# Side-chain swaps in a nanobody against a PilZ domain-containing protein

The target was a PilZ domain-containing protein from Gammaproteobacteria.

Target sequence: MIDKIKNLRRFFRLPYPKAAEPPLTVNKDTTYRVLEISERGILLAQKSDAPLQIGETLRGNIRFHDQHSEEIEGQVYRLDPRGVIITLSQGISPKYMMQEQIYVRNTFPVFFRYTIRDNFKASH

Starting nanobody (VHH), numbered sequentially along the chain: EVQLVESGGGLVQAGESLRLSCAASGSTDNIFSMGWYRQPPGKQREGVAAIFDGDLKGYAESVKGRFAISKANAKNTVYLQMNSLRPEDTAVYYCKVLRKKRDYWGQGTQVTVSS

Modelled complex:
């Protein structure tokens, strides 16, 4: 069912190589590793000293490769073995979705070529 | 602003069911999610279940398969059907609504499950 919504939008998820994972800073003191971004969602690595719960509202700033930050707002939708899926009510701009994709493609071309293609097939 | 009224709590035996309700009133446009948290005795408040835009539903692992969240949009009301209740489900249950970047909380309803 989530695939219907994704297909209607025709939007890809952008996974990051570990060296390029942007930080999401919440409440000035808490930083989560961002593993993947999309227009309507993000995947965060679990953080054992600041765990997240279903329905929890998360507001913070994601800092991109060029040091620009965008404010996001979302809620914990699901806890997965890979991490925490956040559904965004205030998401990442289309501009930065594209610029981050270009950055990953240009800086990590082997990662981009093999991971983005496989990620689209595995997306829900 | 949003006012939340919870109901349906009470004392039940293990294995029984309860249905909690939370009615939202006031300024209820632009509600992005509605859900339930609980605070067991001596423990921190924890998320139980939430319903998001597009009828997406999330559940804590401890309640998956036993609890079901639903929403009556015409009444701005969210429900939590709690089946196969266990003593560890004993808690004060709180309704939460996210609207226009602000969280609203109910006053809580007690659920007590005896063995």
């Amino acid at each position: 069912m989530i695939d219907k919504i994704k297909n209607l939008r025709r939007f890809f998820r952008l996974p990051y190589p570990k060296a390029a994972e942007p930080p999401l800073t919440v409440n000035k003191d808490t930083t989560y590793r961002v593993l993947e971004i999309s227009e309507r969602g993000i995947l965060l690595a679990q953080k054992s000293d600041a765990p997240l719960q279903i329905g929890e509202t998360l507001r913070g700033n994601i800092r991109f490769h060029d040091q620009h930050s965008e404010e996001i707002e979302g809620q914990v939708y699901r806890l997965d073995p890979r991490g925490v899926i956040i559904t965004l009510s205030q998401g990442i701009s289309p501009k930065y979705m594209m610029q981050e994709q270009i950055y990953v493609r240009n800086t990590f071309p082997v990662f981009f070529r093999y991971t983005i293609r496989d990620n689209f097939k595995a997306s829900h | 602003e949003v006012q939340l009224v919870e109901s349906g709590g009470g004392l039940v035996q293990a294995g029984e069911s309860l249905r909690l309700s939370c009615a939202a009133s006031g300024s209820t446009d632009n509600i992005f999610s509605m859900g339930w948290y609980r605070q067991p005795p001596g423990k921190q408040r924890e998320g139980v279940a939430a319903i998001f835009d597009g009828d997406l539903k999330g559940y804590a692992e401890s309640v998956k398969g036993r609890f079901a969240i639903s929403k009556a949009n015409a009444k701005n009301t969210v429900y939590l059907q709690m089946n196969s209740l266990r003593p560890e489900d004993t808690a004060v249950y709180y309704c939460k609504v996210l609207r226009k970047k602000r969280d609203y909380w109910g006053q809580g309803t007690q659920v007590t499950v005896s063995s």

Every structure and effect described here comes from computation, with no binding measurements behind it.

## Binder contacts with target Y77, T57 and Q75

The first variant, L56D, replaced a CDR2 leucine that rested against target Y77. Relative to the starting design, it was predicted to be strongly deleterious. The complex could not be modelled reliably, so new contacts could not be assigned. Leucine offers a nonpolar surface to the tyrosine ring, whereas aspartate probably fitted poorly and was costly to shield from water.

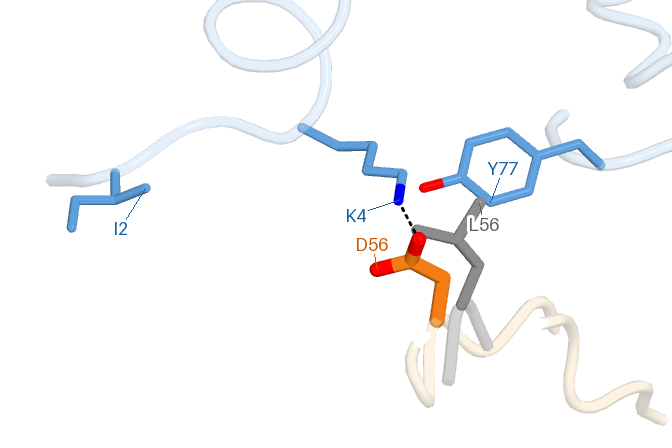
Binder swap L56D near target I2, K4 and Y77, with the old side chain in gray, the new one in orange and target residues in blue. These views use one predicted model apiece and draw its polar contacts as dashes; the discussion ignores those that don't recur across predictions.

In CDR3, D103A removed a carboxylate that hydrogen-bonded to target T57. The predicted effect was severely deleterious, and the binder's placement became uncertain. Alanine's methyl group cannot accept a bond from the threonine hydroxyl, which may explain the loss.

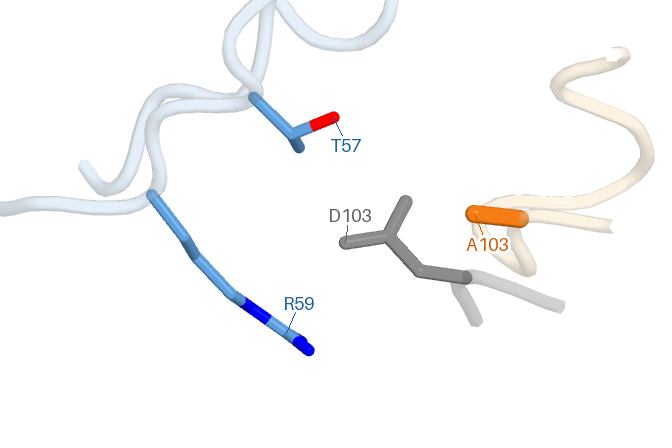
Binder swap D103A, shown with target T57 and R59.

S33V altered a CDR1 serine that formed a hydrogen bond with target Q75. This swap was predicted to be highly deleterious and gave no dependable binding geometry. Valine likely both removed the bond and pushed a branched, nonpolar group against the glutamine amide.

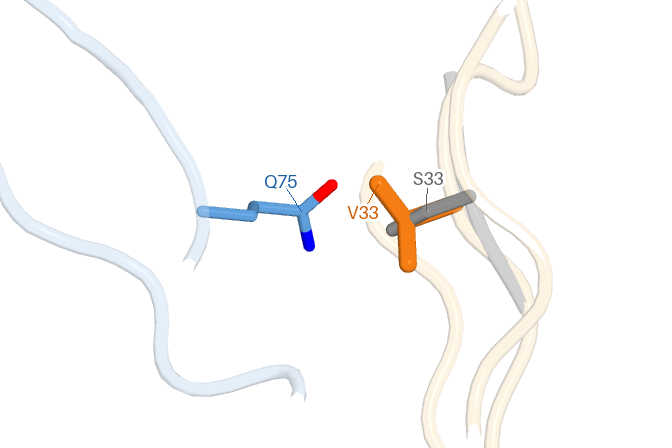
Binder swap S33V beside target Q75, with the variant laid onto the earlier design's pose.

The CDR3 lysine replaced in K96R donated hydrogen bonds to target T57 and the backbone of target G55. Arginine was predicted to be strongly deleterious, leaving the arrangement of the complex in doubt. Since the positive charge was retained, shape was the likelier cause: a broad, flat guanidinium group may not fit where a compact amino group did.

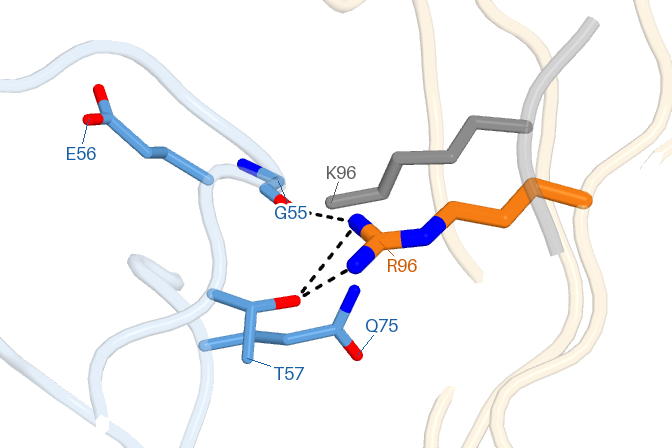
Binder swap K96R, shown with target G55, E56, T57 and Q75.

## CDR3 and CDR1 along the target strands

R102A shortened a CDR3 arginine that only grazed target R59. It was predicted to be neutral, and the starting design remained the running best. Alanine kept the same marginal contact, suggesting that the long side chain contributed little.

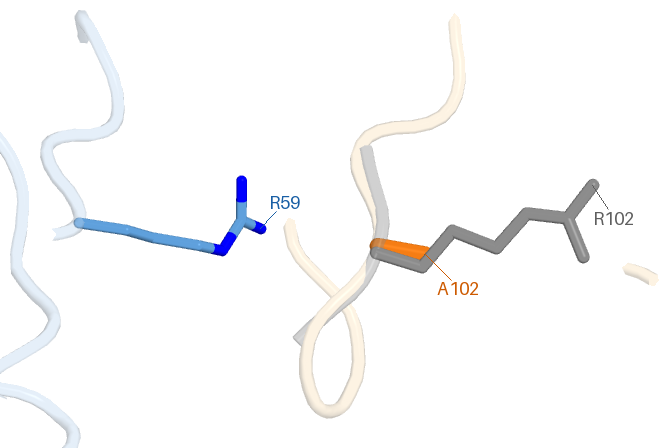
Binder swap R102A near target R59.

D103G removed the whole side chain that hydrogen-bonded to target T57. The prediction was strongly deleterious, with no trustworthy model of the complex. Like alanine, glycine lacks the carboxylate, and it may also have loosened the loop.

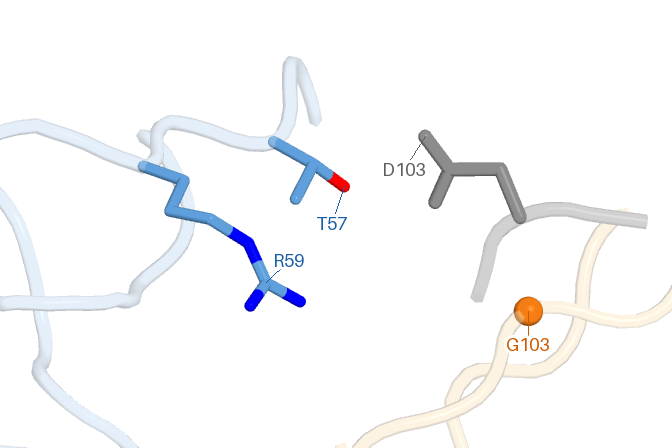
Binder swap D103G, shown with target T57 and R59.

In CDR1, F32L exchanged a phenylalanine lying against target S89 for a smaller hydrophobic residue. It was predicted to be deleterious, though less severely than the preceding losses. The binding mode was uncertain, but the result suggested that leucine could not replace the ring's broad, flat surface.

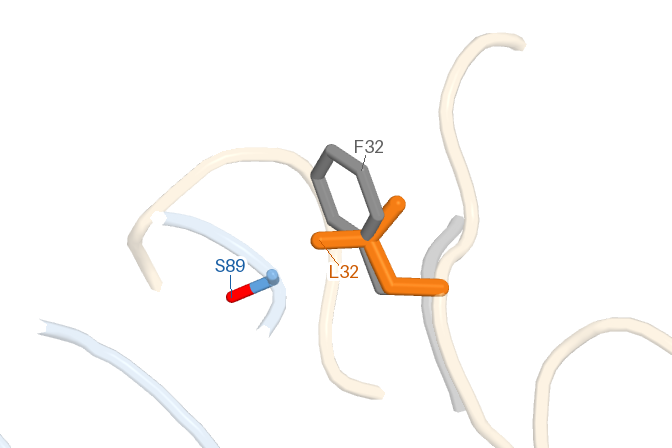
Binder swap F32L beside target S89.

L98F enlarged a CDR3 leucine that contacted target Q75. This variant was predicted to be beneficial and became the running best. The ring reached target T57 and E73 as well as Q75. Elsewhere, binder F32 gained contacts with target T87 and L88, and binder L56 with target L8. Phenylalanine probably covered the strand surface more fully, since even polar side chains expose carbon atoms that a ring can lie against.

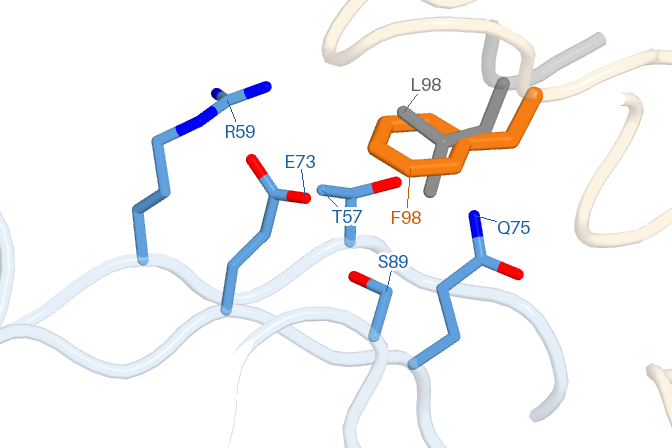
Binder swap L98F, shown with target T57, R59, E73, Q75 and S89.

With F98 in place, D103I replaced the aspartate, still hydrogen-bonded to target T57, with a bulky hydrophobic residue. It was predicted to be severely deleterious, and the binder could not be positioned with confidence. Alanine, glycine and isoleucine differ widely in size, so their common lack of a carboxylate was the simplest explanation.

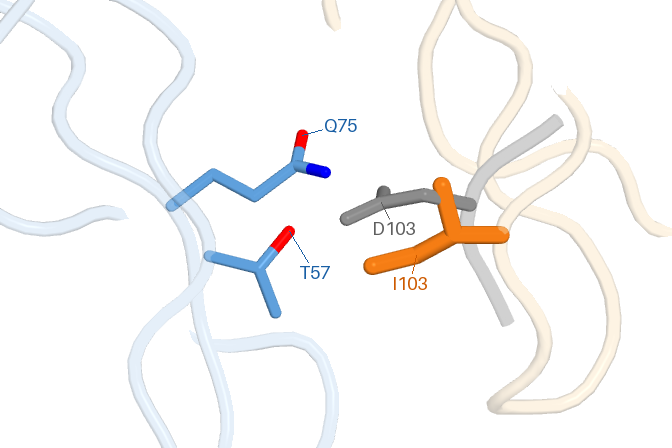
Binder swap D103I, shown with target T57 and Q75.

## CDR3 beside target R59 and E73

K101S removed a lysine that formed a salt bridge with target E73 and a hydrogen bond with target Q90, while its backbone bonded to target R59. The swap was predicted to be beneficial, and it joined F98 in the running best. Serine preserved the backbone bond and hydrogen-bonded to E73, but the Q90 contact was lost. A shorter, uncharged side chain may have engaged E73 without the cost of immobilizing a flexible lysine or holding a positive charge near R59.

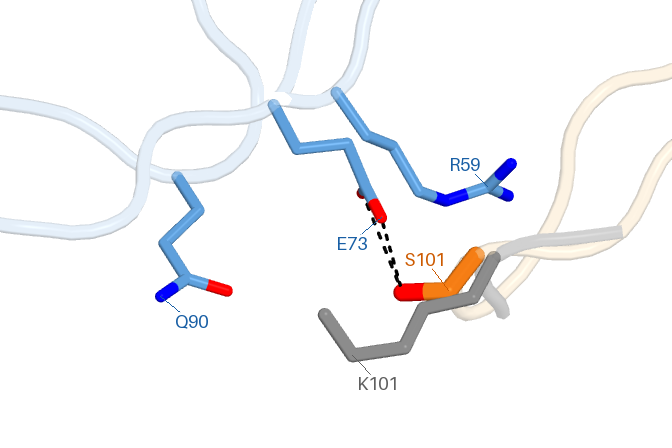
Binder swap K101S, shown with target R59, E73 and Q90.

S101H then put an imidazole ring in place of the hydroxyl bonded to target E73. Its predicted effect was neutral, so serine was retained. Histidine kept the bonds to E73 and R59 and also leaned against E73, while binder K96 recovered a bond to target T57 that had lapsed in the running best. The position apparently accepted largely uncharged hydrogen-bond donors of different sizes, with no net reward for the added contacts.

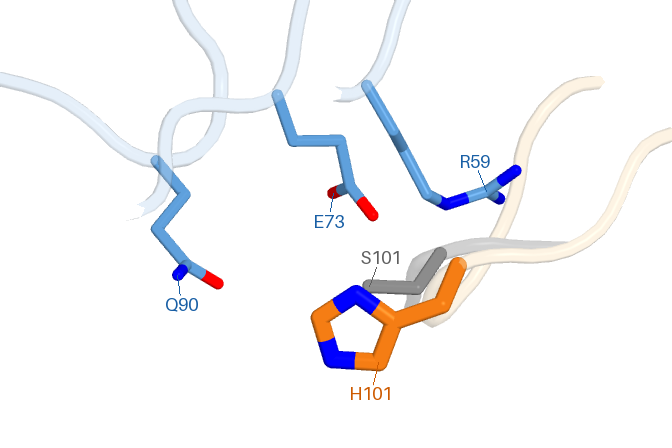
Binder swap S101H, shown with target R59, E73 and Q90.

## The CDR2 edge and the hydrophobic contacts

K57L changed a CDR2 lysine that made only glancing contact with target Y77. Leucine was predicted to be beneficial and was carried forward with F98 and S101. Its contact with Y77 was just as marginal, so the contacts did not explain the gain. An effect on the shape of the loop was one possibility.

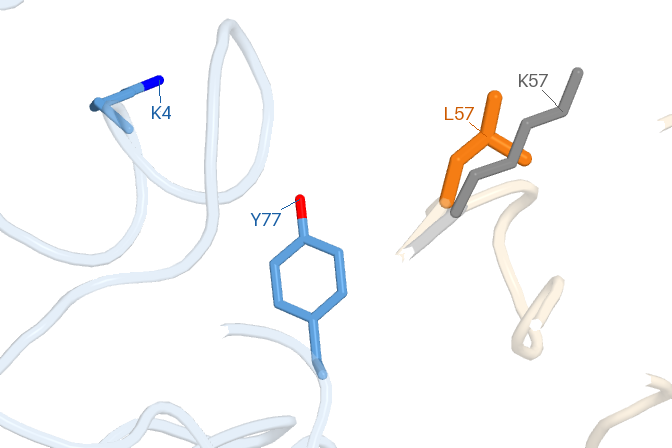
Binder swap K57L near target K4 and Y77.

F32H introduced a smaller, more polar ring in CDR1, where phenylalanine now spanned target Q75, T87, L88 and S89. The variant was predicted to be strongly deleterious. Histidine retained only S89, and neighboring binder S33 lost its bond to Q75, although binder K96 and D103 regained bonds to target T57. Together with F32L, this suggested that the site needed a ring both large and nonpolar.

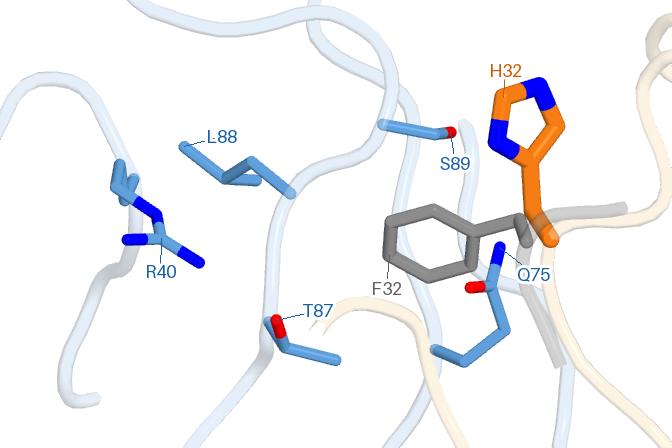
Binder swap F32H, shown with target R40, Q75, T87, L88 and S89.

L56V shortened the CDR2 leucine resting against target Y77 while keeping it hydrophobic. A strongly deleterious effect was predicted, and the modelled complex was unreliable. With both aspartate and valine disfavored, the position probably required leucine's reach and shape as well as its nonpolar character.

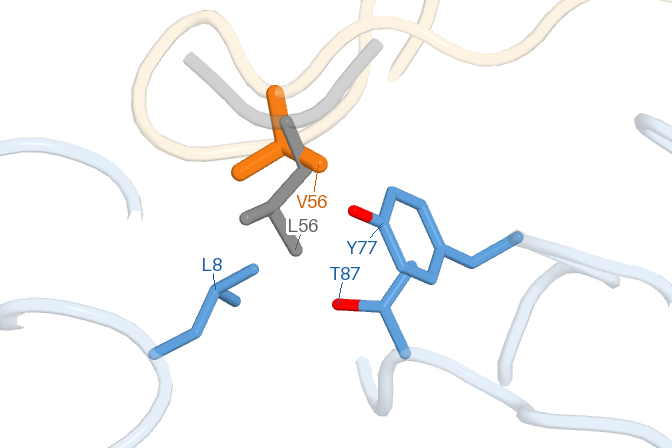
Binder swap L56V, shown with target L8, Y77 and T87.

L57V made the same substitution at the adjacent binder position, where leucine scarcely reached target Y77. It was predicted to be deleterious. Valine brushed Y77 in much the same way, so contacts again offered no explanation. Leucine had outperformed both lysine and valine, implying that hydrophobicity alone was insufficient; valine's branching next to the backbone may have suited the loop less well.

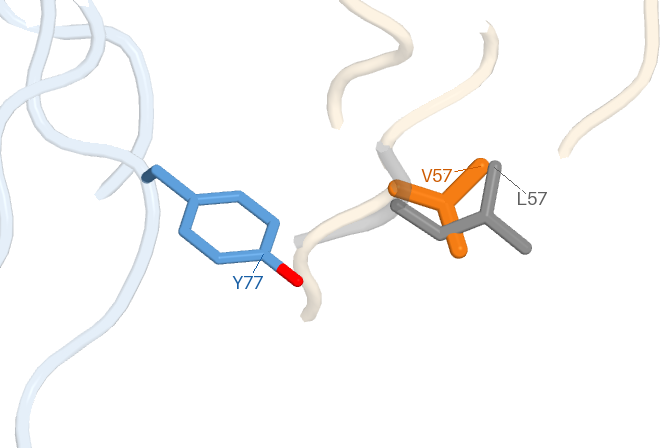
Binder swap L57V near target Y77.

F98L restored the original leucine in CDR3, where the ring covered target T57, E73 and Q75. The reversal was predicted to be highly deleterious. Leucine touched the same residues, and binder K96 and D103 regained bonds to T57, so contact partners alone did not account for the loss. The ring probably filled the space more closely, consistent with the earlier gain from L98F.

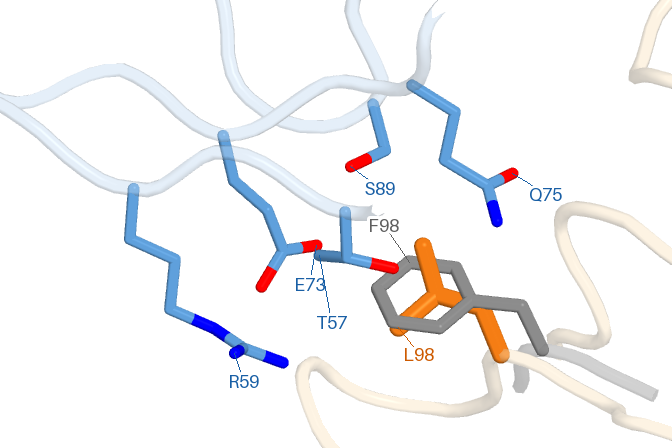
Binder swap F98L, shown with target T57, R59, E73, Q75 and S89.

## The resulting complex

The best design overall combined K57L, L98F and K101S. It was predicted to be a large improvement on the start, and its interface was modelled with confidence.

Final sequence: EVQLVESGGGLVQAGESLRLSCAASGSTDNIFSMGWYRQPPGKQREGVAAIFDGDLLGYAESVKGRFAISKANAKNTVYLQMNSLRPEDTAVYYCKVFRKSRDYWGQGTQVTVSS

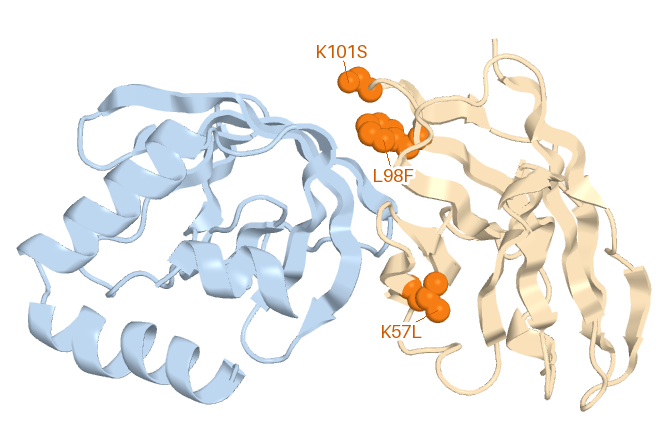
The whole final complex, with the target in pale blue, the binder in pale orange and the side chains changed by K57L, L98F and K101S as orange spheres.

## What the predictions favor against this target

The predictions favor large nonpolar side chains across the target's strands. Binder F32 covered target Q75, T87, L88 and S89, and binder F98 covered target T57, E73 and Q75; both positions preferred phenylalanine. Leucine was preferred at binder position 56, against target Y77, and for less clear reasons at position 57.

The favored polar residues were serine at binder position 33 for target Q75, lysine at 96 for the target G55 backbone, and serine or histidine at 101 for target E73. Aspartate was favored at 103, although its bond to target T57 was absent from the final model. Position 102 tolerated alanine.

Other contacts in the final model went untested. Binder F52 lay across target G55, Q75, V76, Y77 and T87, and binder D53 formed a salt bridge with target R40. In the framework, Y37 bonded to the backbone of target G55 and E56, and the G47 backbone bonded to target Q53.

The predictions argue against shrinking the rings at binder positions 32 and 98, placing aspartate at 56 or valine at 33, 56 or 57, substituting arginine at 96, and removing the carboxylate at 103. Extra hydrogen bonds to target T57 did not compensate for losing either phenylalanine.